# An antibody Fv against an IPExxxVDY family protein

The binder covers a patch of helices, strands and loops on an IPExxxVDY family protein from Flavobacteriia, where aromatic side chains lie among charged ones.

Target: MQLLTFDFEDDYSLIGIHSTEEDYKLAYLLNKHLKTKFNRCKQHLDFKNSNAEFPLFEYKDEHNFMNYYLINNKHIQYVNSNEMGGLFGGNYSTTSYLIPEKKNVDFFLKIEGGDHENYIQKTINNLKKINQIITSYSIELNTLKTKDHLIF

Starting binder: VH: QVQLVQSGAEVKETGESLNISCKVSGNKFTSRIISWVRQMPGNGLEWMGRISLSLPRKNYRPSFQGHVTISADKSTSTAYLQWRSLKASDTAMYYCARTRLLGEIPGSPSRALDIWGQGTMVTVSS VL: EIVMTQSPLTLPVTPGAPASISCRSSQSLVDDNGDTYLDWYLQKPGQSPQLLIYLVSNRASGVPDRFSGSGSGTDFTLKISRVEAEDVGVYYCMQTLELPDFGQGTRLEIK

The two are predicted to dock like this:
């Protein structure tokens, strides 16, 4: 009985992307290579009781009833210690993760609607043509503990 | 492996309501976009509209909007075509068909109708 | 709405001979990404339609290689290199650049 619950909640595909590029530059590269039209969303993903905000880009393909999201997995907060901190104690940063069990992933590409399963490998094959992407791969949704953070 | 199975033939009178169905069966990797296509007796094919079984999205050819309602039940993987008040001109064969996105690039998918139901004959007498 | 015009409307063919069906659209079927949204379908007598060709020239799974599609912009052609008895039926082109429109159909007959 409970096995079917994950199938209904998992009606999307997820690709992990490793890249050192800024999110807006990666969105531009995706638009160029995948012929998508990603635009930055005004809404960020955030959590209750957290200062972390995760920017995202979206492409809504109304012709094909598909939605695409490029989602930051990381939010970096810079902390300036007043105690001995400044210039000589050093500043440091804390990193918050949208999906903490996938700390090595820089960005998620979420594909929902239509025939999304059919696009996983095709998309990965095209992402390999982008020099600024170190690697990309499919993420098995049943291995995620915090996938509720990807529901929006 | 994937099949679209439609409800049986209907014989109706003008003014009656009707709901015909299209159930998607097969493995879980099935496309979830269903179109309805009309074929009037002796005539060609007319695309009527489509609905997603995975997102709350649908659209209609303008000439059919308001005359028919396309709906779906996600839990049963079933699409529906509904009339509130049938006309004699609604006599036709009605097909459902699956849109499979067959392109190689996410921004440039094919929108072809790759699997078709067996059809539902609707006969409306005055 | 994009008007799709097929010719001929009826095509009698001697078994084994080639056949050619034309489809013309009232406007370009090319999107801003350079893709051309033209598909071909066959409806055999008493059967549901079946997909033959998608995106101008790609054969659907299981479609024999004697079927080929070509064209660009507004002018498209379906060719059958050697017509067989099982190829009898009505052929439709369809555009999907916008809300889909079918051509009026071409009935292929064996003489």
């Amino acid at each position: 009985m409970q096995l079917l619950t994950f199938d209904f909640e998992d009606d999307y595909s997820l690709i992990g992307i490793h890249s050192t590029e800024e999110d807006y530059k990666l969105a531009y590269l995706l638009n160029k290579h995948l012929k998508t039209k990603f635009n930055r969303c005004k809404q960020h993903l955030d959590f209750k009781n957290s200062n972390a905000e995760f920017p995202l880009f979206e492409y809504k393909d109304e012709h094909n009833f598909m939605n695409y999201y490029l989602i930051n997995n990381k939010h970096i907060q810079y902390v300036n210690s007043n105690e001995m901190g400044g210039l000589f104690g050093g500043n440091y940063s804390t990193t918050s993760y949208l999906i903490p069990e996938k700390k090595n992933v820089d960005f998620f590409l979420k594909i929902e609607g239509g025939d999304h399963e059919n696009y996983i490998q095709k998309t990965i094959n095209n992402l390999k043509k982008i020099n600024q992407i170190i690697t990309s791969y499919s993420i098995e949704l049943n291995t995620l503990k915090t996938k509720d953070h990807l529901i929006f | 492996q994937v099949q679209l199975v439609q409800s049986g033939a209907e014989v109706k009178e003008t003014g009656e309501s009707l709901n015909i169905s299209c159930k998607v069966s097969g493995n879980k990797f099935t496309s979830r976009i269903i179109s309805w296509v009309r074929q009037m007796p002796g005539n060609g094919l007319e695309w009527m509209g489509r609905i997603s079984l995975s997102l709350p999205r649908k659209n209609y050819r303008p000439s059919f909007q308001g005359h028919v309602t396309i709906s779906a039940d996600k839990s049963t993987s079933t699409a529906y075509l509904q009339w509130r008040s049938l006309k004699a001109s609604d006599t036709a064969m009605y097909y459902c068909a699956r849109t499979r996105l067959l392109g190689e690039i996410p921004g440039s998918p094919s929108r072809a109708l790759d699997i078709w139901g067996q059809g539902t004959m609707v006969t409306v007498s005055s | 709405e994009i008007v799709m015009t097929q010719s001929p409307l009826t095509l009698p063919v001697t078994p084994g001979a080639p056949a050619s069906i034309s489809c013309r659209s009232s406007q370009s079927l090319v999107d801003d990404n350079g893709d051309t949204y033209l598909d071909w379908y066959l409806q055999k007598p008493g059967q549901s339609p079946q997909l033959l060709i998608y995106l101008v020239s790609n054969r659907a799974s299981g479609v024999p290689d004697r079927f080929s599609g070509s064209g660009s912009g507004t002018d498209f052609t379906l060719k059958i290199s050697r017509v067989e008895a099982e190829d009898v039926g009505v052929y439709y082109c369809m555009q999907t650049l916008e809300l889909p429109d079918f051509g009026q159909g071409t009935r292929l007959e064996i003489k």

VH CDR-H2 sits against target F65, CDR-H3 reaches target L34, Y68 and Y119, and VL CDR-L1 meets target K35 and K37. Numbering is sequential along each chain. All structures are modelled, and every effect on binding is predicted from them, not measured.

## Variant 1

Q: VH S52 rests on target F65, and the VH G103 backbone hydrogen-bonds to target K122. True or false: S52K+G103R would cost binding.

A: True, a large loss is predicted. No reliable binding pose emerges. Either long side chain may crowd a position that held a small one.

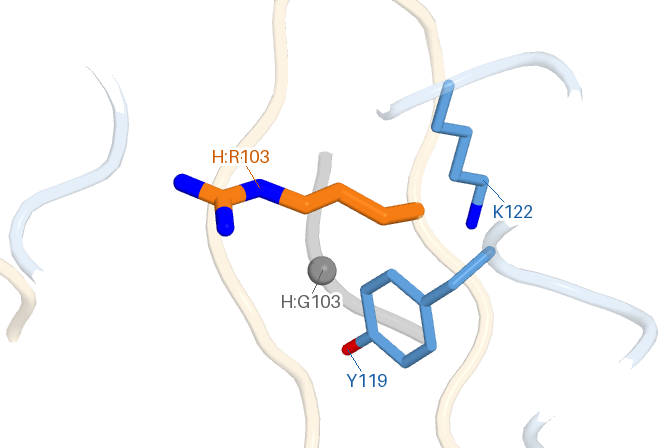
VH G103R is laid onto the starting pose near target Y119 and K122, with old side chains gray, new ones orange and target residues blue. Each close-up shows one of several predicted models, with close polar atoms joined by dashes; a bond that most other predictions lack is treated as absent in the text.

## Variant 2

Q: VH G103 bonds to target K122, while VH I105 lies against target L34 and K35. Does G103E+I105L favour binding or disfavour it?

A: The prediction strongly disfavours it. Again the pose is uncertain. Both variants so far remove G103, hinting that the loop relies on glycine's flexibility.

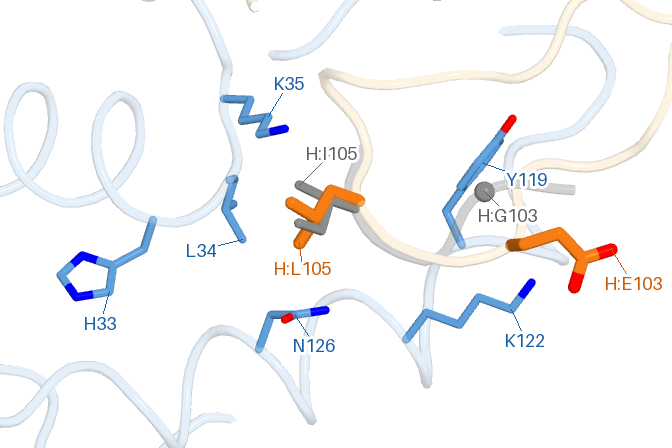
VH G103E+I105L is shown with target L34, K35 and K122.

## Variant 3

Q: VH F29 leans on target E117, and the VH E104 backbone bonds to target N126. How would F29K+E104N change engagement?

A: It strengthens predicted engagement and becomes the current lead. N104 keeps the backbone bond, while K29 only grazes target G114, D115 and H116. VH L55 gains target M66 and VH P106 bonds to target Y119, although contacts with G114 and D115 are lost elsewhere. Lysine may suit this acidic neighbourhood, but neither change is isolated.

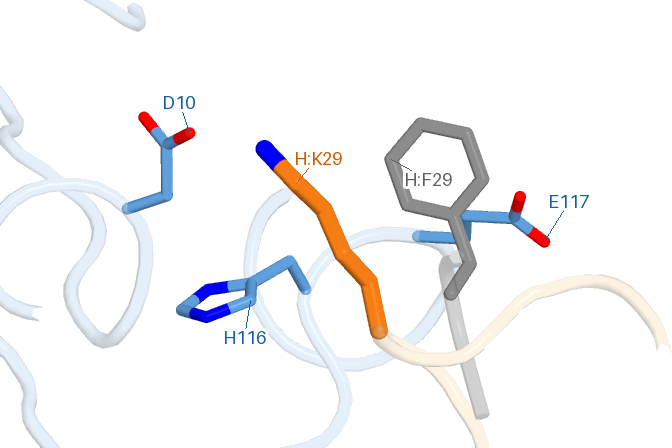
VH F29K is shown with target D10, H116 and E117.

## Variant 4

Q: VH K29 grazes target G114 to H116, and VH L55 nestles against target M66, E112 and G113. Quick check on K29S+L55I: gain, loss, or wash?

A: A large predicted loss. S29 merely brushes H116, and I55 trades M66 and E112 for target F65. Isoleucine branches nearer the backbone and may fit less well.

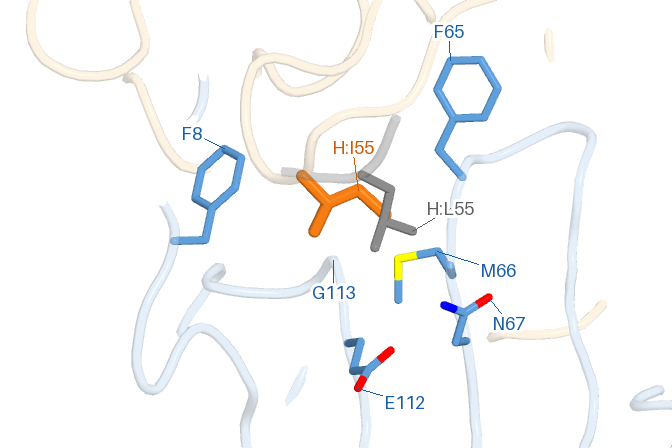
VH L55I is shown with target F65, M66, E112 and G113.

## Variant 5

Q: VH L101 contacts target M66, and VH R111 hydrogen-bonds to target H63 and N64. Would L101G+R111T damage the interface?

A: Yes, predicted binding suffers. G101 only skims target D115, and T111 hardly reaches N64. VH G107 also loses its backbone bond to target L34. Shortening both side chains probably leaves CDR-H3 poorly supported.

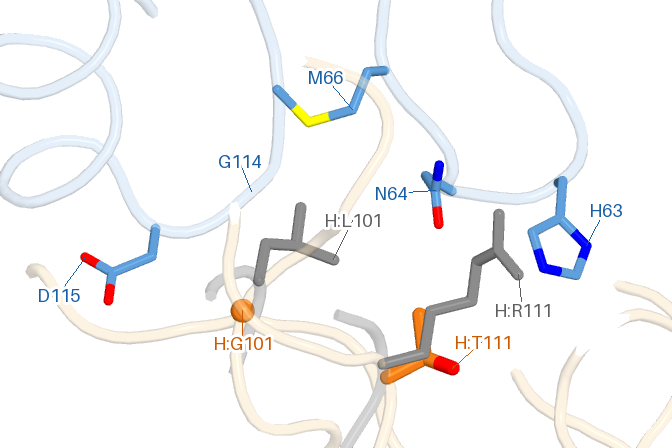
VH L101G+R111T is shown with target H63, N64, M66 and D115.

## Variant 6

Q: VH R50 bonds to the target H63 backbone and lies on target F65, while VH S108 brushes target K35. True or false: R50M+S108E would cost binding.

A: True, predicted binding falls sharply. M50 keeps F65 but cannot supply arginine's hydrogen bond, and E108 finds no lasting partner. The bond from VH G107 to target L34 also goes, so both loops may contribute.

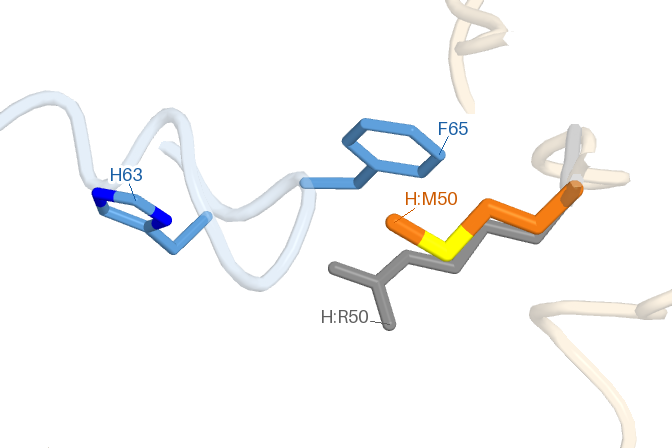
VH R50M is shown with target H63 and F65.

## Variant 7

Q: VH S52 touches target F65, and VH P109 touches target N64. Does S52D+P109D favour binding or disfavour it?

A: It is predicted to disfavour it heavily. D52 stays on F65, D109 barely reaches N64 and target Y119, and VH R111 loses its N64 bond. A carboxylate against an aromatic ring is probably costly, and removing proline may loosen CDR-H3.

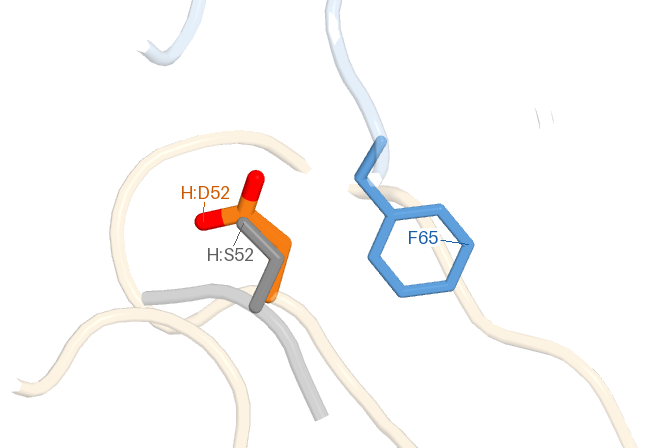
VH S52D is shown with target F65.

## Variant 8

Q: VH R100 forms a salt bridge with target D115, and VH G103 bonds to target K122. How would R100K+G103F change engagement?

A: It weakens modelled engagement. K100 drops the bridge. F103 keeps the backbone bond and settles against K122 and target Y119, but VH P106 loses Y119. The new ring may displace a better contact.

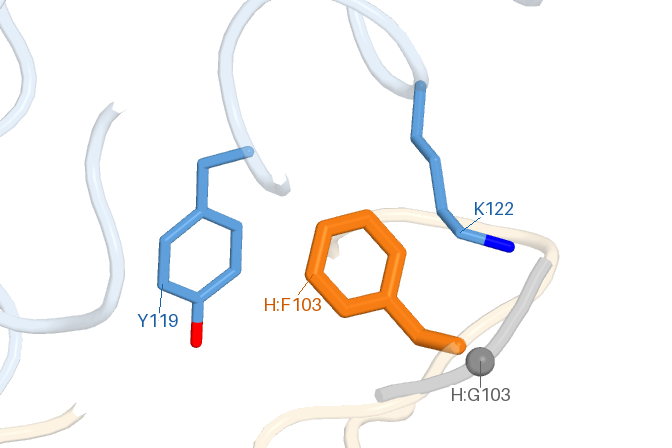
VH G103F is shown with target Y119 and K122.

## Variant 9

Q: VH N104 bonds to target N126, while VH P106 sits among target L34, Y119 and T123 and bonds to Y68 and Y119. Is N104P+P106D a gain, a loss, or a wash?

A: A predicted loss. P104, which lacks a backbone NH, cedes the N126 bond to VH I105. D106 touches only target Y119 and K122. The loop appears to shift, perhaps because aspartate suits this largely hydrophobic site poorly.

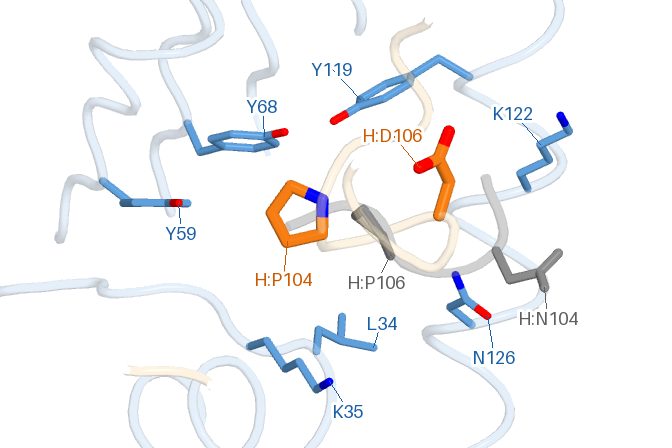
VH N104P+P106D is shown with target L34, Y68, Y119, K122 and N126.

## Variant 10

Q: VH S54 grazes target D11 and G113, and VH L55 contacts target M66, E112 and G113. Would S54F+L55R damage the interface?

A: Yes, binding is expected to suffer badly. R55 forms salt bridges with D11 and E112, while F54 only brushes D11. The bridges may not repay the lost leucine packing, or the added ring may fit poorly.

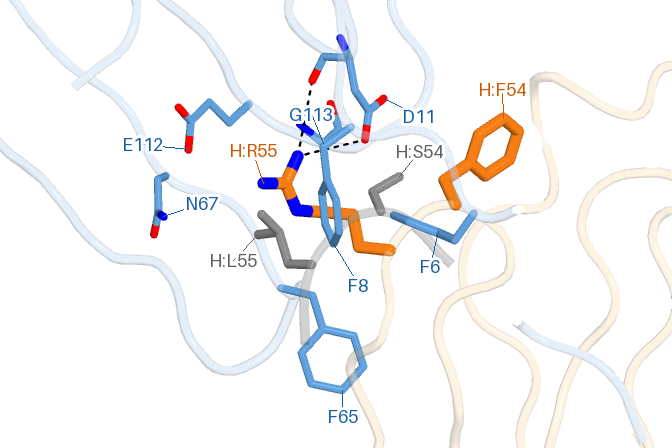
VH S54F+L55R is shown with target D11, E112 and G113.

## Variant 11

Q: VH K29 grazes target G114 to H116, and VH I105 lies against target L34 and K35. True or false: K29S+I105T would cost binding.

A: False; predicted binding is about the same, and the current lead stays. S29 skims target E117 and T105 keeps only K35, but a new salt bridge from VH R32 to E117 may compensate. Tolerance of K29S here points toward L55I as the problem in variant 4.

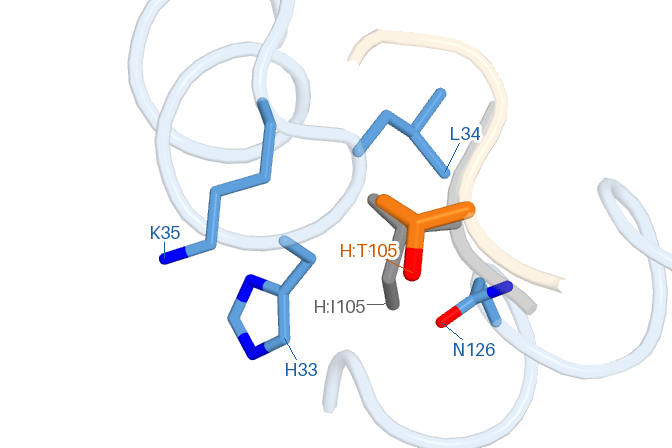
VH I105T is shown with target L34 and K35.

## Variant 12

Q: VH R100 pairs with target D115, and the VH N104 backbone bonds to target N126. Does R100Q+N104D favour binding or disfavour it?

A: The prediction favours it, making this the current lead. Q100 gives up the salt bridge, but D104 forms one with target K122 and keeps N126. VH K29 also gains a backbone bond to target E117. The new charge pair plausibly helps, though its share is unknown.

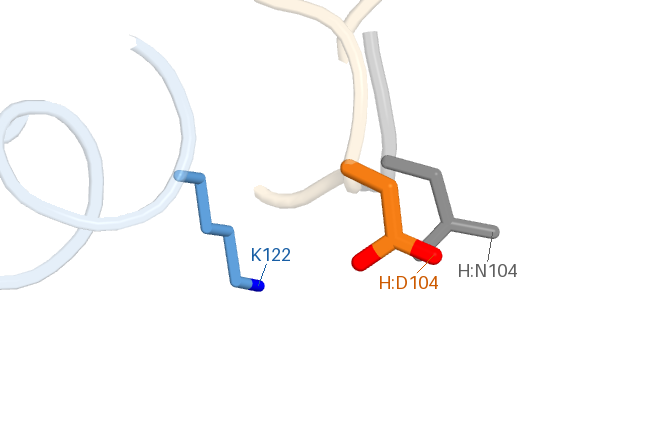
VH N104D is shown with target K122.

## Variant 13

Q: VH S52 touches target F65, and VH P106 fits among target L34, Y68, Y119 and T123. How would S52A+P106I change engagement?

A: It weakens predicted engagement. A52 keeps F65, I106 keeps all but T123, and VH S54 loses a bond to target D11. These small differences explain little, though proline's rigidity may matter.

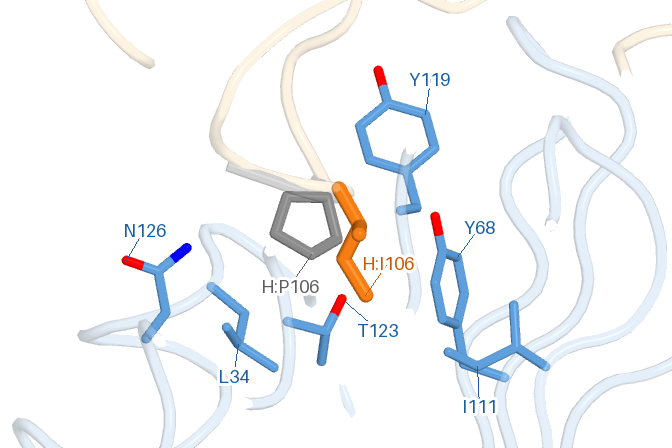
VH P106I is shown with target L34, Y68, Y119 and T123.

## Variant 14

Q: VH K29 makes backbone bonds with target H116 and E117, while VH R111 contacts target H63 and bonds to N64. Quick check on K29H+R111H: gain, loss, or wash?

A: A large predicted loss, with no dependable pose to inspect. Histidine may lack the reach of R111, whose replacement also accompanies the loss in variant 5.

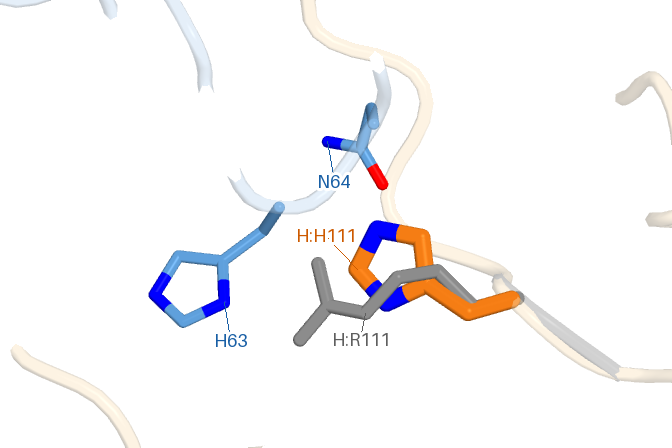
VH R111H is laid onto the current lead's pose near target H63 and N64.

## What this target wants

The best design is variant 12, carrying VH F29K+R100Q+E104D relative to the start. Its predicted binding is far better, with moderate confidence in the modelled interface.

Final binder: VH: QVQLVQSGAEVKETGESLNISCKVSGNKKTSRIISWVRQMPGNGLEWMGRISLSLPRKNYRPSFQGHVTISADKSTSTAYLQWRSLKASDTAMYYCARTQLLGDIPGSPSRALDIWGQGTMVTVSS VL: EIVMTQSPLTLPVTPGAPASISCRSSQSLVDDNGDTYLDWYLQKPGQSPQLLIYLVSNRASGVPDRFSGSGSGTDFTLKISRVEAEDVGVYYCMQTLELPDFGQGTRLEIK

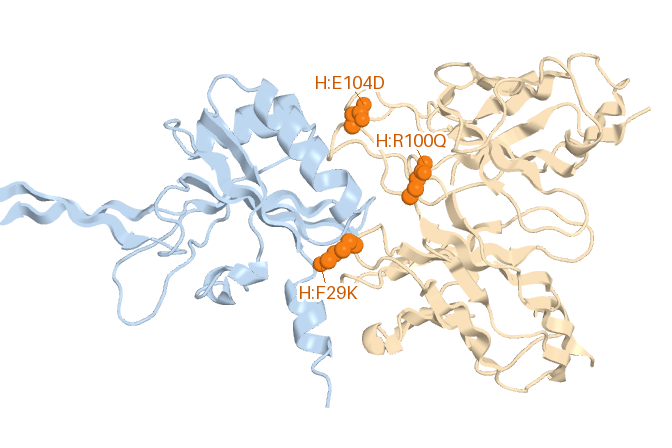
The final complex shows the target in pale blue, the binder in pale orange and side chains that differ from the start as orange spheres.

Because changes come in pairs, single-position preferences are inferences. The predictions favour VH P106 among target L34, Y68 and Y119, a flexible G103 before it, and a short acid at VH 104 facing target K122. They favour leucines at VH 55 and 101 against target M66, a small serine at VH 52 beside target F65, and arginines at VH 50 and 111 bonding to target H63 and N64. VL D32 and D35, never varied, pair with target K37 and K35.

VH 29 and 105 show some tolerance, and the salt bridge from VH 100 appears dispensable. The predictions argue against charge at VH 52, 55 or 106, bulk at VH 103, and replacing the CDR-H3 prolines.